Biochemist: The target is a ferric uptake regulator family protein from Priestia, possibly just one domain of it. Where does the binder, a nanobody, sit?

Structural biologist: On a patch of strands and neighbouring loops. All structures and binding outcomes here are computed, not measured.

Biochemist: The target sequence is: MTQEDYLFYLRKKNYTITSQRKILINYFYNNREKAVSAKKIISNLKKTNKKISFDTIYKNLNLFVNIQILECEKIDGEKHFNLGNPIFKG

The starting nanobody, numbered sequentially along its chain, is: EVQLVESGGGLVQPGGSLRLSCVGSGRFFNSFNPGWYRQAPGQEPEFLARIFFGGGTLYADSVKGRFTISRDLAKSTVYLQMDYLKPEDTAVYYCNARSFRNGESAWGQGTQVTVSS

This is the structural model for those sequences.
């Protein structure tokens, strides 16, 4: 799947393609070799996007897991995220 | 349901290496994230590694740098390369496939790894 495929899927699910959602999808697309913690994501995004709130990041991470754009695993009390398969027919 | 079959366990000397394999049924990578756990006698199961759909990896701190998870999509197989093995790595090692949809897991039968001189 390309980055455009993830954005198309988001719109197909009737969600607005906001700048924050583009930034998140771009981040995961370019960092797909490692699952990353919510703390790491927030730290990196706030360096370049000082306006984005923790609440907005968490809401979008949860949304993306719910619609399978992302998937997560919790270890030692901390969730780690990576790109998922939203076209999964399971 | 997914079926998982582990292989590659055995007896190895400290400092040695083993490669574990886990073959999953069908196209299980489309529905599941494979991973590895281990359990020593009298202890809770310990998470070791996971590989996500997009190819991203996650490791427990206890094995980071010594263990490597990888996969072969064409063979529906996930691997755990274990290097610099220590006696405390002695355990039953389990392949795990965690569903994207609901987070529920399928488990293999386990393979024994014993690290002893």
């Amino acid at each position: 799947m390309t980055q455009e495929d993830y954005l198309f899927y988001l719109r197909k699910k009737n969600y607005t393609i906001t700048s924050q959602r583009k930034i998140l999808i771009n981040y995961f697309y370019n960092n797909r070799e490692k699952a990353v913690s919510a703390k790491k994501i927030i730290s990196n995004l706030k360096k370049t996007n000082k306006k984005i709130s923790f609440d907005t990041i968490y809401k979008n991470l949860n949304l993306f897991v719910n619609i399978q754009i992302l998937e997560c695993e919790k270890i030692d009390g901390e969730k780690h995220f990576n790109l998922g398969n939203p076209i999964f027919k399971g | 349901e997914v079926q998982l079959v582990e292989s590659g366990g055995g007896l190895v000397q400290p400092g040695g290496s083993l490669r574990l394999s886990c073959v999953g049924s069908g196209r299980f990578f489309n529905s599941f994230n494979p991973g590895w756990y281990r359990q020593a006698p009298g202890q809770e199961p310990e998470f070791l590694a996971r590989i996500f759909f997009g190819g991203g990896t996650l490791y427990a701190d206890s094995v980071k740098g010594r263990f490597t998870i990888s996969r072969d999509l064409a063979k529906s197989t996930v691997y755990l390369q274990m290097d610099y093995l220590k006696p405390e790595d002695t355990a039953v090692y389990y392949c795990n496939a965690r569903s994207f949809r609901n987070g529920e897991s399928a488990w293999g039968q386990g393979t024994q790894v014993t690290v002893s001189s």

What meets what?

Structural biologist: The target's strands present acidic Glu71 and Glu73 alongside Ile75, His80 and Asn82, mainly to the nanobody's CDR2 and CDR3. CDR2 also hydrogen-bonds to the target loop from Arg32 to Ala35, while CDR1 and CDR3 reach the target's Phe88.

Biochemist: The first design changes Gly56 to Arg, Arg101 to Ala and Ser105 to Asp. Gly56's backbone bonds to target Arg32 and Asn82, Arg101 leans on target Phe88, and Ser105 has no stable contact. Verdict?

Structural biologist: Predicted to be detrimental, with no reliable binding pose. Arginine may crowd the close backbone approach at 56, but the three mutations can't be separated.

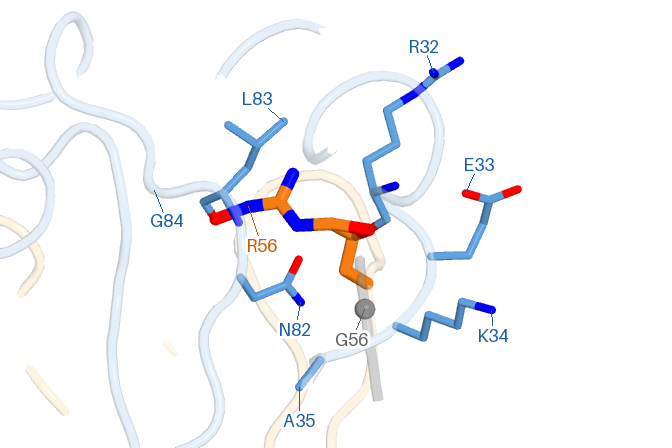
Gly56 to Arg near target Arg32, Glu33 and Asn82, with the old side chain gray, the new one orange and target residues blue. The close-ups each come from a single predicted structure, whose polar contacts are dashed; the text goes by what most predictions agree on, which may be fewer bonds.

Biochemist: Next, in CDR3: Arg98 to Lys, Ser99 to Asn and Arg101 to Asn. Arg98 forms a salt bridge with target Glu73, Ser99 has no lasting contact, and Arg101 meets Phe88. Does this beat the running best?

Structural biologist: Yes, it is predicted to bind better, and all three carry forward. Lys98 keeps the salt bridge and Asn99 grazes Phe88, though the binder's Phe100 leaves that ring. Asn101 still touches Phe88 and adds hydrogen bonds to target Gln68 and the Asn85 backbone. That network plausibly helps, but no mutation is isolated.

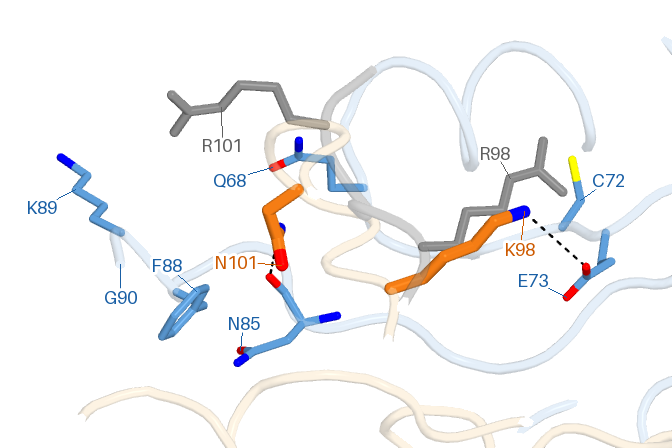
Arg101 to Asn and Arg98 to Lys, with target Gln68, Glu73, Asn85 and Phe88.

Biochemist: CDR2's Leu58 nestles against target Ala35, Glu73, Ile75 and His80. Does Leu58 to Lys improve on the running best?

Structural biologist: No, predicted binding declines sharply, and the nanobody finds no convincing pose. Despite the nearby glutamate, this spot probably needs a branched hydrophobic side chain, and partly burying a charge would be costly.

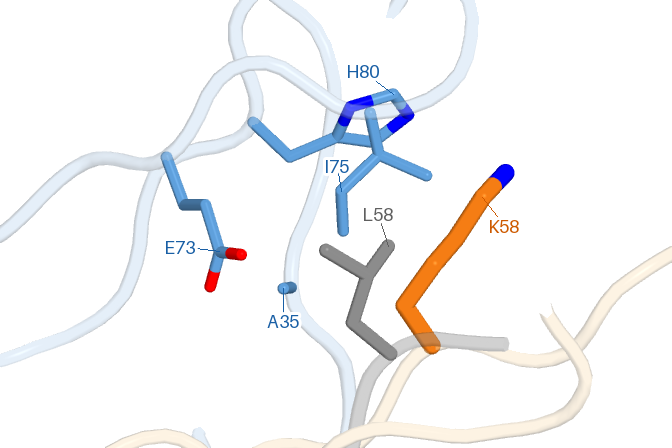
Leu58 to Lys among target Ala35, Glu73, Ile75 and His80.

Biochemist: Arg50, also in CDR2, makes a salt bridge to target Glu73. Is Arg50 to Lys harmful or helpful?

Structural biologist: Very harmful, the prediction says, leaving no dependable pose. The charge is unchanged, so arginine's reach and flat, multi-donor guanidinium group probably matter here, even though lysine serves at 98.

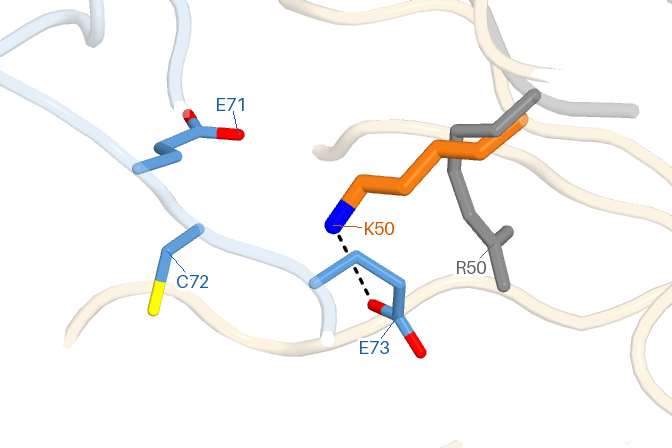
Arg50 to Lys beside target Glu71, Cys72 and Glu73.

Biochemist: Now Gly55 to Leu, Gly56 to Arg and Tyr59 to Ile. Gly55 skims target Arg32, Glu33 and Asn82, Gly56 has its backbone bonds, and Tyr59 brushes target Ile75. Your verdict?

Structural biologist: Strongly detrimental in the model, with no settled placement. Replacing both glycines may obstruct or reshape the CDR2 turn, although Ile59 could share the blame.

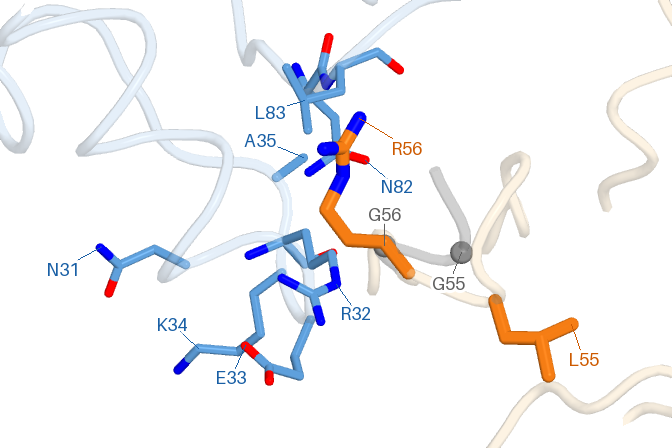
Gly56 to Arg and Gly55 to Leu, overlaid on the earlier design's pose near target Arg32, Glu33 and Asn82.

Biochemist: Take Phe52 to Arg, Gly54 to Gln and Phe100 to His. Phe52 lies across target Ala35, Glu71, Cys72, Glu73 and Asn82. Gly54 lightly meets Arg32, Asn82 and Leu83, and Phe100 rests against Glu71 and Cys72. Suppose I claim this binds better than the running best?

Structural biologist: I disagree; it is predicted to bind far worse, without a credible pose. Losing Phe52's broad, flat contact is one possible cause among the three.

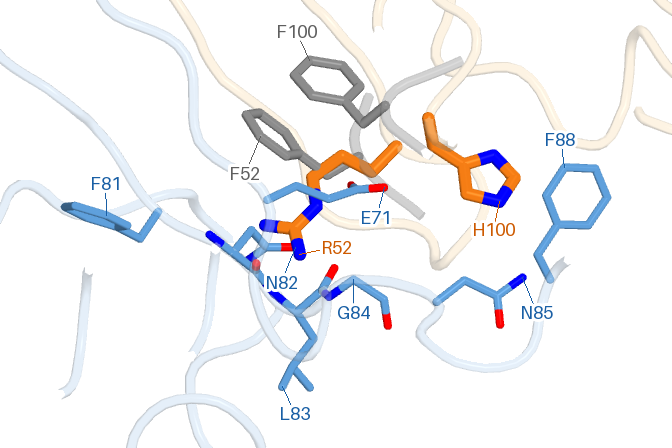
Phe52 to Arg and Phe100 to His, overlaid on the earlier design's pose near target Glu71, Asn82 and Phe88.

Biochemist: With Phe100 against target Glu71 and Cys72, does Phe100 to Tyr alone improve binding?

Structural biologist: No, modelled binding declines. Tyr100 only grazes Glu71, and the binder's Ser31 loses touch with target Phe88. The added hydroxyl may fit poorly and displace the ring.

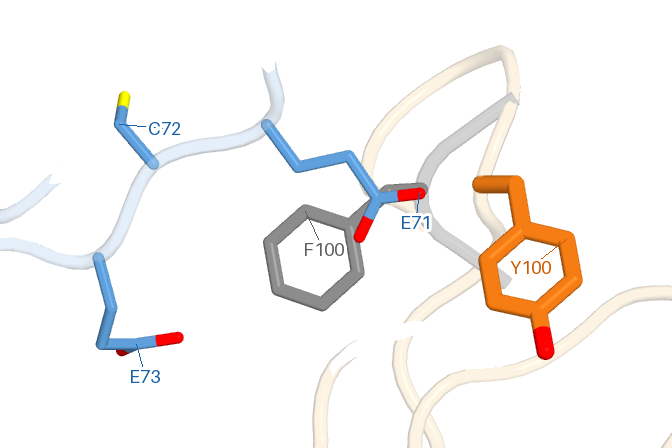
Phe100 to Tyr beside target Glu71, Cys72 and Glu73.

Biochemist: CDR3's Asn102 makes only glancing contact with target Gly90. Would Asn102 to Leu hurt or help?

Structural biologist: It is predicted to help, and joins the running best. Leu102 settles against target Phe88, so the gain likely comes from covering that aromatic ring with a nonpolar side chain.

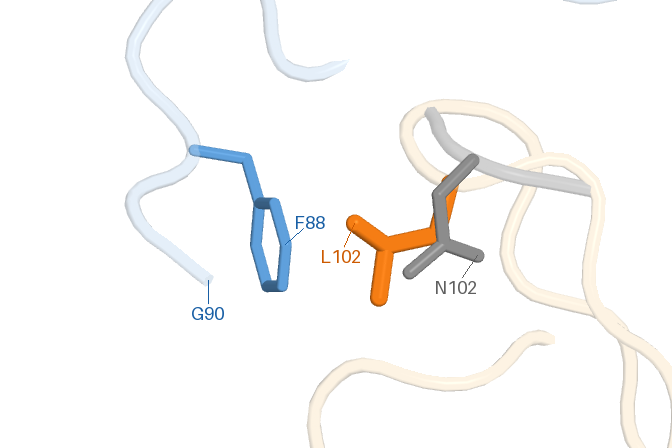
Asn102 to Leu near target Phe88 and Gly90.

Biochemist: What is the verdict on Phe52 to Trp, Phe100 to Arg and Asn101 to Phe? Phe52 spans the central patch, Phe100 touches target Glu71, and Asn101 bonds to target Gln68 and Asn85.

Structural biologist: Heavily detrimental by prediction, and no trustworthy pose emerges. Tryptophan may be too large, and phenylalanine cannot supply asparagine's side-chain hydrogen bonds, but the individual effects are unknown.

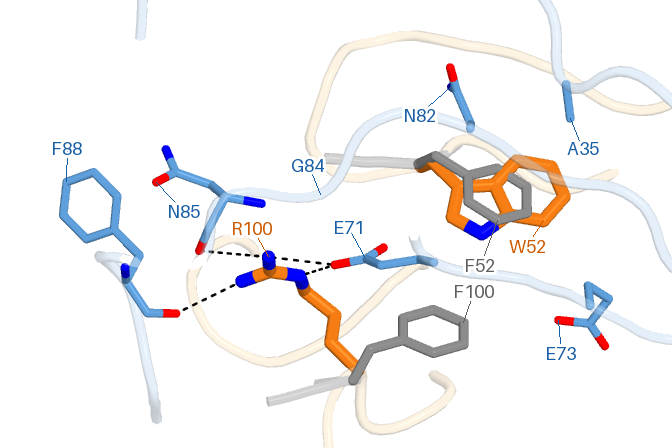
Phe52 to Trp and Phe100 to Arg, with target Ala35, Glu71, Glu73 and Asn82.

Biochemist: CDR1's Phe28 sits against target Gly90. I claim Phe28 to Asp binds better than the running best. Agree?

Structural biologist: I disagree; predicted binding is about equal, so Phe28 stays for now. Asp28 has no persistent contact, and Ser31 slips off target Phe88. These peripheral contacts seem to contribute little.

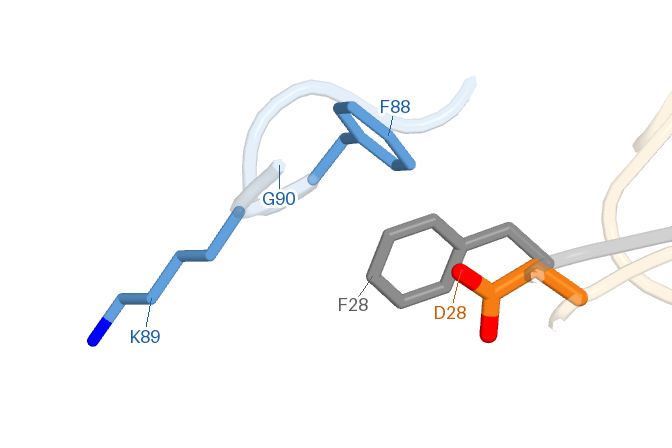
Phe28 to Asp near target Phe88, Lys89 and Gly90.

Biochemist: Then Phe28 to Leu, Asn33 to Tyr and Tyr59 to Ser. Phe28 meets target Gly90, Asn33 hydrogen-bonds to target Glu71, and Tyr59 brushes Ile75. Any improvement over the running best?

Structural biologist: No, computed binding falls steeply. Leu28 makes no regular contact, Ser59 still brushes Ile75, and Tyr33 presses against Glu71 without the hydrogen bond. Asn101 also loses its backbone bond to target Gln68. Since 28 tolerates aspartate, I suspect 33 or 59.

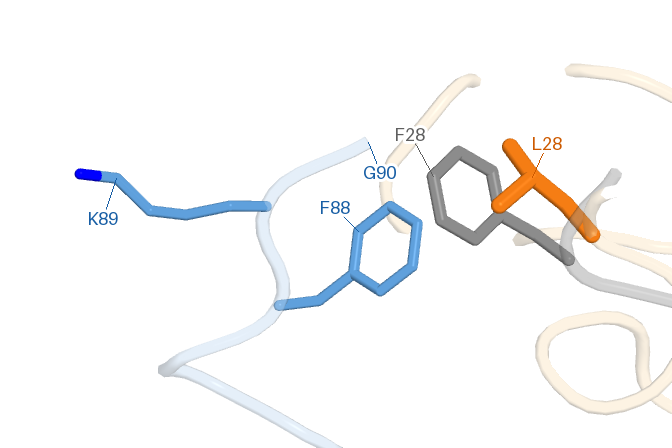
Phe28 to Leu alongside target Phe88, Lys89 and Gly90.

Biochemist: Consider Ser31 to Asp, Phe52 to Leu and Gly56 to Ser. Ser31 touches target Phe88, Phe52 covers the central patch, and Gly56 bonds to Arg32 and Asn82. Harmful or helpful?

Structural biologist: Severely harmful, according to the model, which cannot place the nanobody with confidence. Leucine may underfill Phe52's space, or even serine may be too much at 56; Asp31 isn't excluded either.

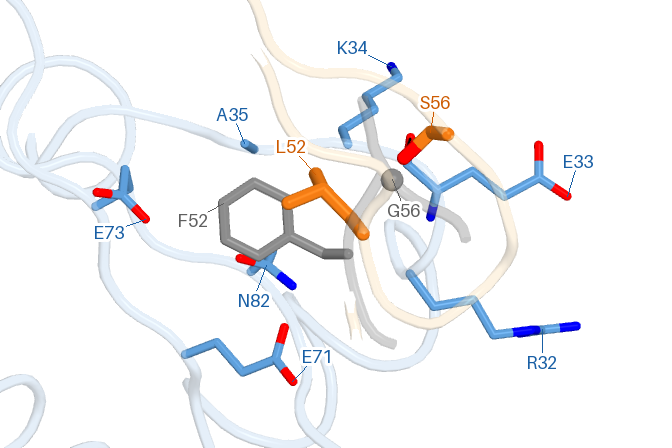
Phe52 to Leu and Gly56 to Ser, with target Arg32, Ala35, Glu71 and Asn82.

Biochemist: And Phe52 to His, Asn99 to Ser and Asn101 to Arg? Phe52 has that same broad contact, Asn99 grazes target Phe88, and Asn101 bonds to Gln68 and Asn85. Verdict?

Structural biologist: Predicted to be highly detrimental, with no well-defined pose. Ser99 and Arg101 both occur in the starting nanobody, which does dock, so suspicion falls on the smaller, more polar His52, though it isn't isolated.

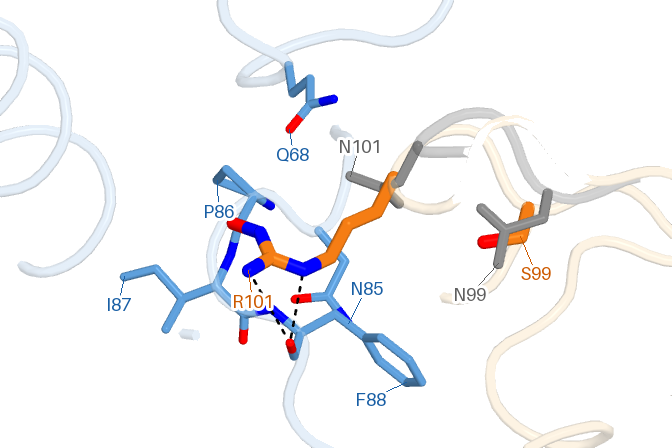
Asn101 to Arg and Asn99 to Ser near target Gln68, Asn85 and Phe88.

Biochemist: Here are Phe28 to Asn, Ser31 to Lys and Tyr59 to Val, at positions touching target Gly90, Phe88 and, lightly, Ile75. Would you agree this beats the running best?

Structural biologist: No, it is expected to bind far worse. Asn28 and Val59 graze the same partners, Lys31 contacts Phe88, and Asn101 gains a bond to Phe88's backbone, but Leu102 loses that ring. Lys31 may displace it, although the contacts don't fully explain so large a drop.

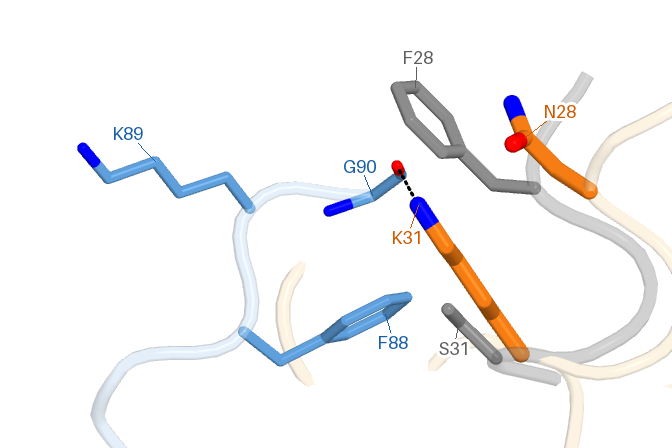
Phe28 to Asn and Ser31 to Lys near target Phe88, Lys89 and Gly90.

Biochemist: CDR2's Phe53 lies against target Gly84 and Asn85, and its backbone bonds to Glu71. Is binding improved by Phe53 to Leu?

Structural biologist: No, it is predicted to weaken. Leu53 keeps the backbone bond and touches Glu71, Gly84 and Phe88, but leaves Asn85. Asn101 loses its backbone bond to Gln68 and its bond to Asn85, and Phe28 leaves Gly90. The ring probably holds this target loop where CDR3 can engage it.

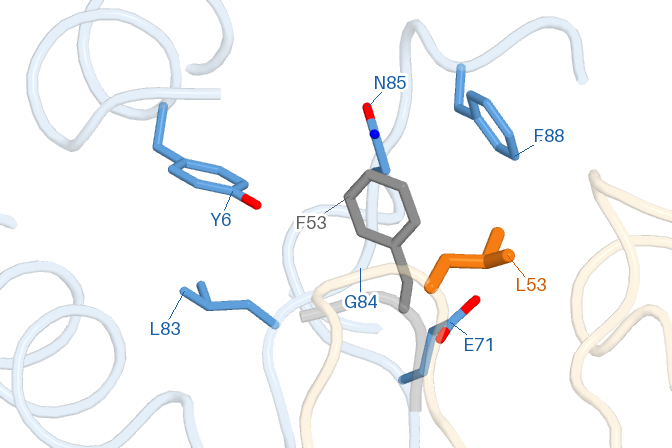
Phe53 to Leu among target Glu71, Gly84, Asn85 and Phe88.

Biochemist: Now Phe28 to Asp, Asn33 to Arg and Glu104 to Leu. Phe28 meets target Gly90, Asn33 hydrogen-bonds to Glu71, and CDR3's Glu104 has no stable contact. Harmful or helpful?

Structural biologist: Helpful, by prediction, so all three are kept. Arg33 lies along Glu71 and forms a salt bridge, while Asp28 and Leu104 make no lasting contact. Phe52 loses Cys72, and Gly54 and Gly56 lose backbone bonds to target Leu83 and Arg32. Asp28 alone was neutral, so the salt bridge is the likeliest cause, though removing Glu104's negative charge could also suit this acidic site.

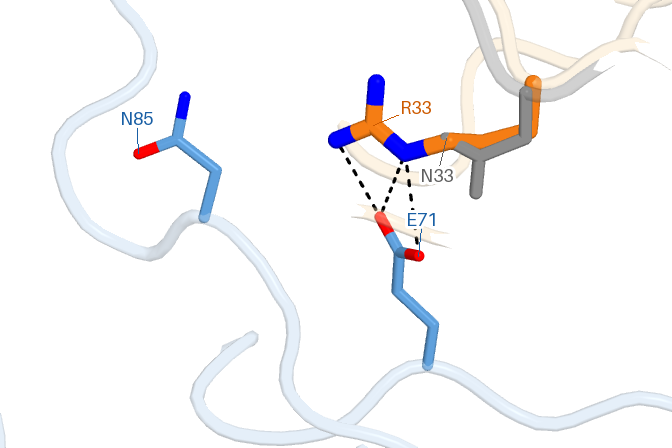
Asn33 to Arg with target Glu71 and Asn85.

Biochemist: Which design is best overall?

Structural biologist: That last one, predicted to bind far better than the start, with a confidently modelled interface. It carries Asp28, Arg33, Lys98, Asn99, Asn101, Leu102 and Leu104.

Its sequence is: EVQLVESGGGLVQPGGSLRLSCVGSGRDFNSFRPGWYRQAPGQEPEFLARIFFGGGTLYADSVKGRFTISRDLAKSTVYLQMDYLKPEDTAVYYCNAKNFNLGLSAWGQGTQVTVSS

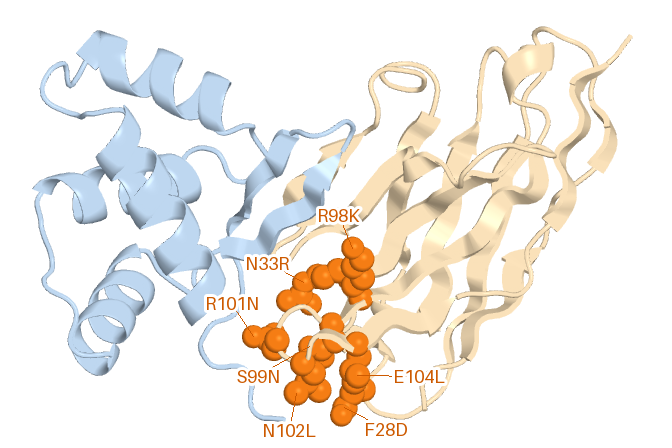
The whole final complex, with the target pale blue, the binder pale orange and side chains that differ from the start as orange spheres.

Biochemist: So what does this target want from a binder?

Structural biologist: The predictions favor well-placed positive charges at its glutamates: Arg33 for Glu71, and Arg50 and Lys98 for Glu73. Around them they favor hydrophobic contacts, with Phe52 across the centre, Phe53 on the Gly84 loop, Phe47 and Leu58 by Ile75, Phe100 at Glu71 and Leu102 on Phe88. Polar anchoring comes from Thr57's backbone bonds to target Glu33 and Ala35, and from Asn101 bridging Gln68 and Asn85. Position 28 seems tolerant.

They argue against lysine at 50 or 58, leucine at 53 and tyrosine at 100, so even similar side chains aren't interchangeable. Replacing Phe52, Tyr59 or the CDR2 glycines also looks risky, though that evidence comes only from combined mutations.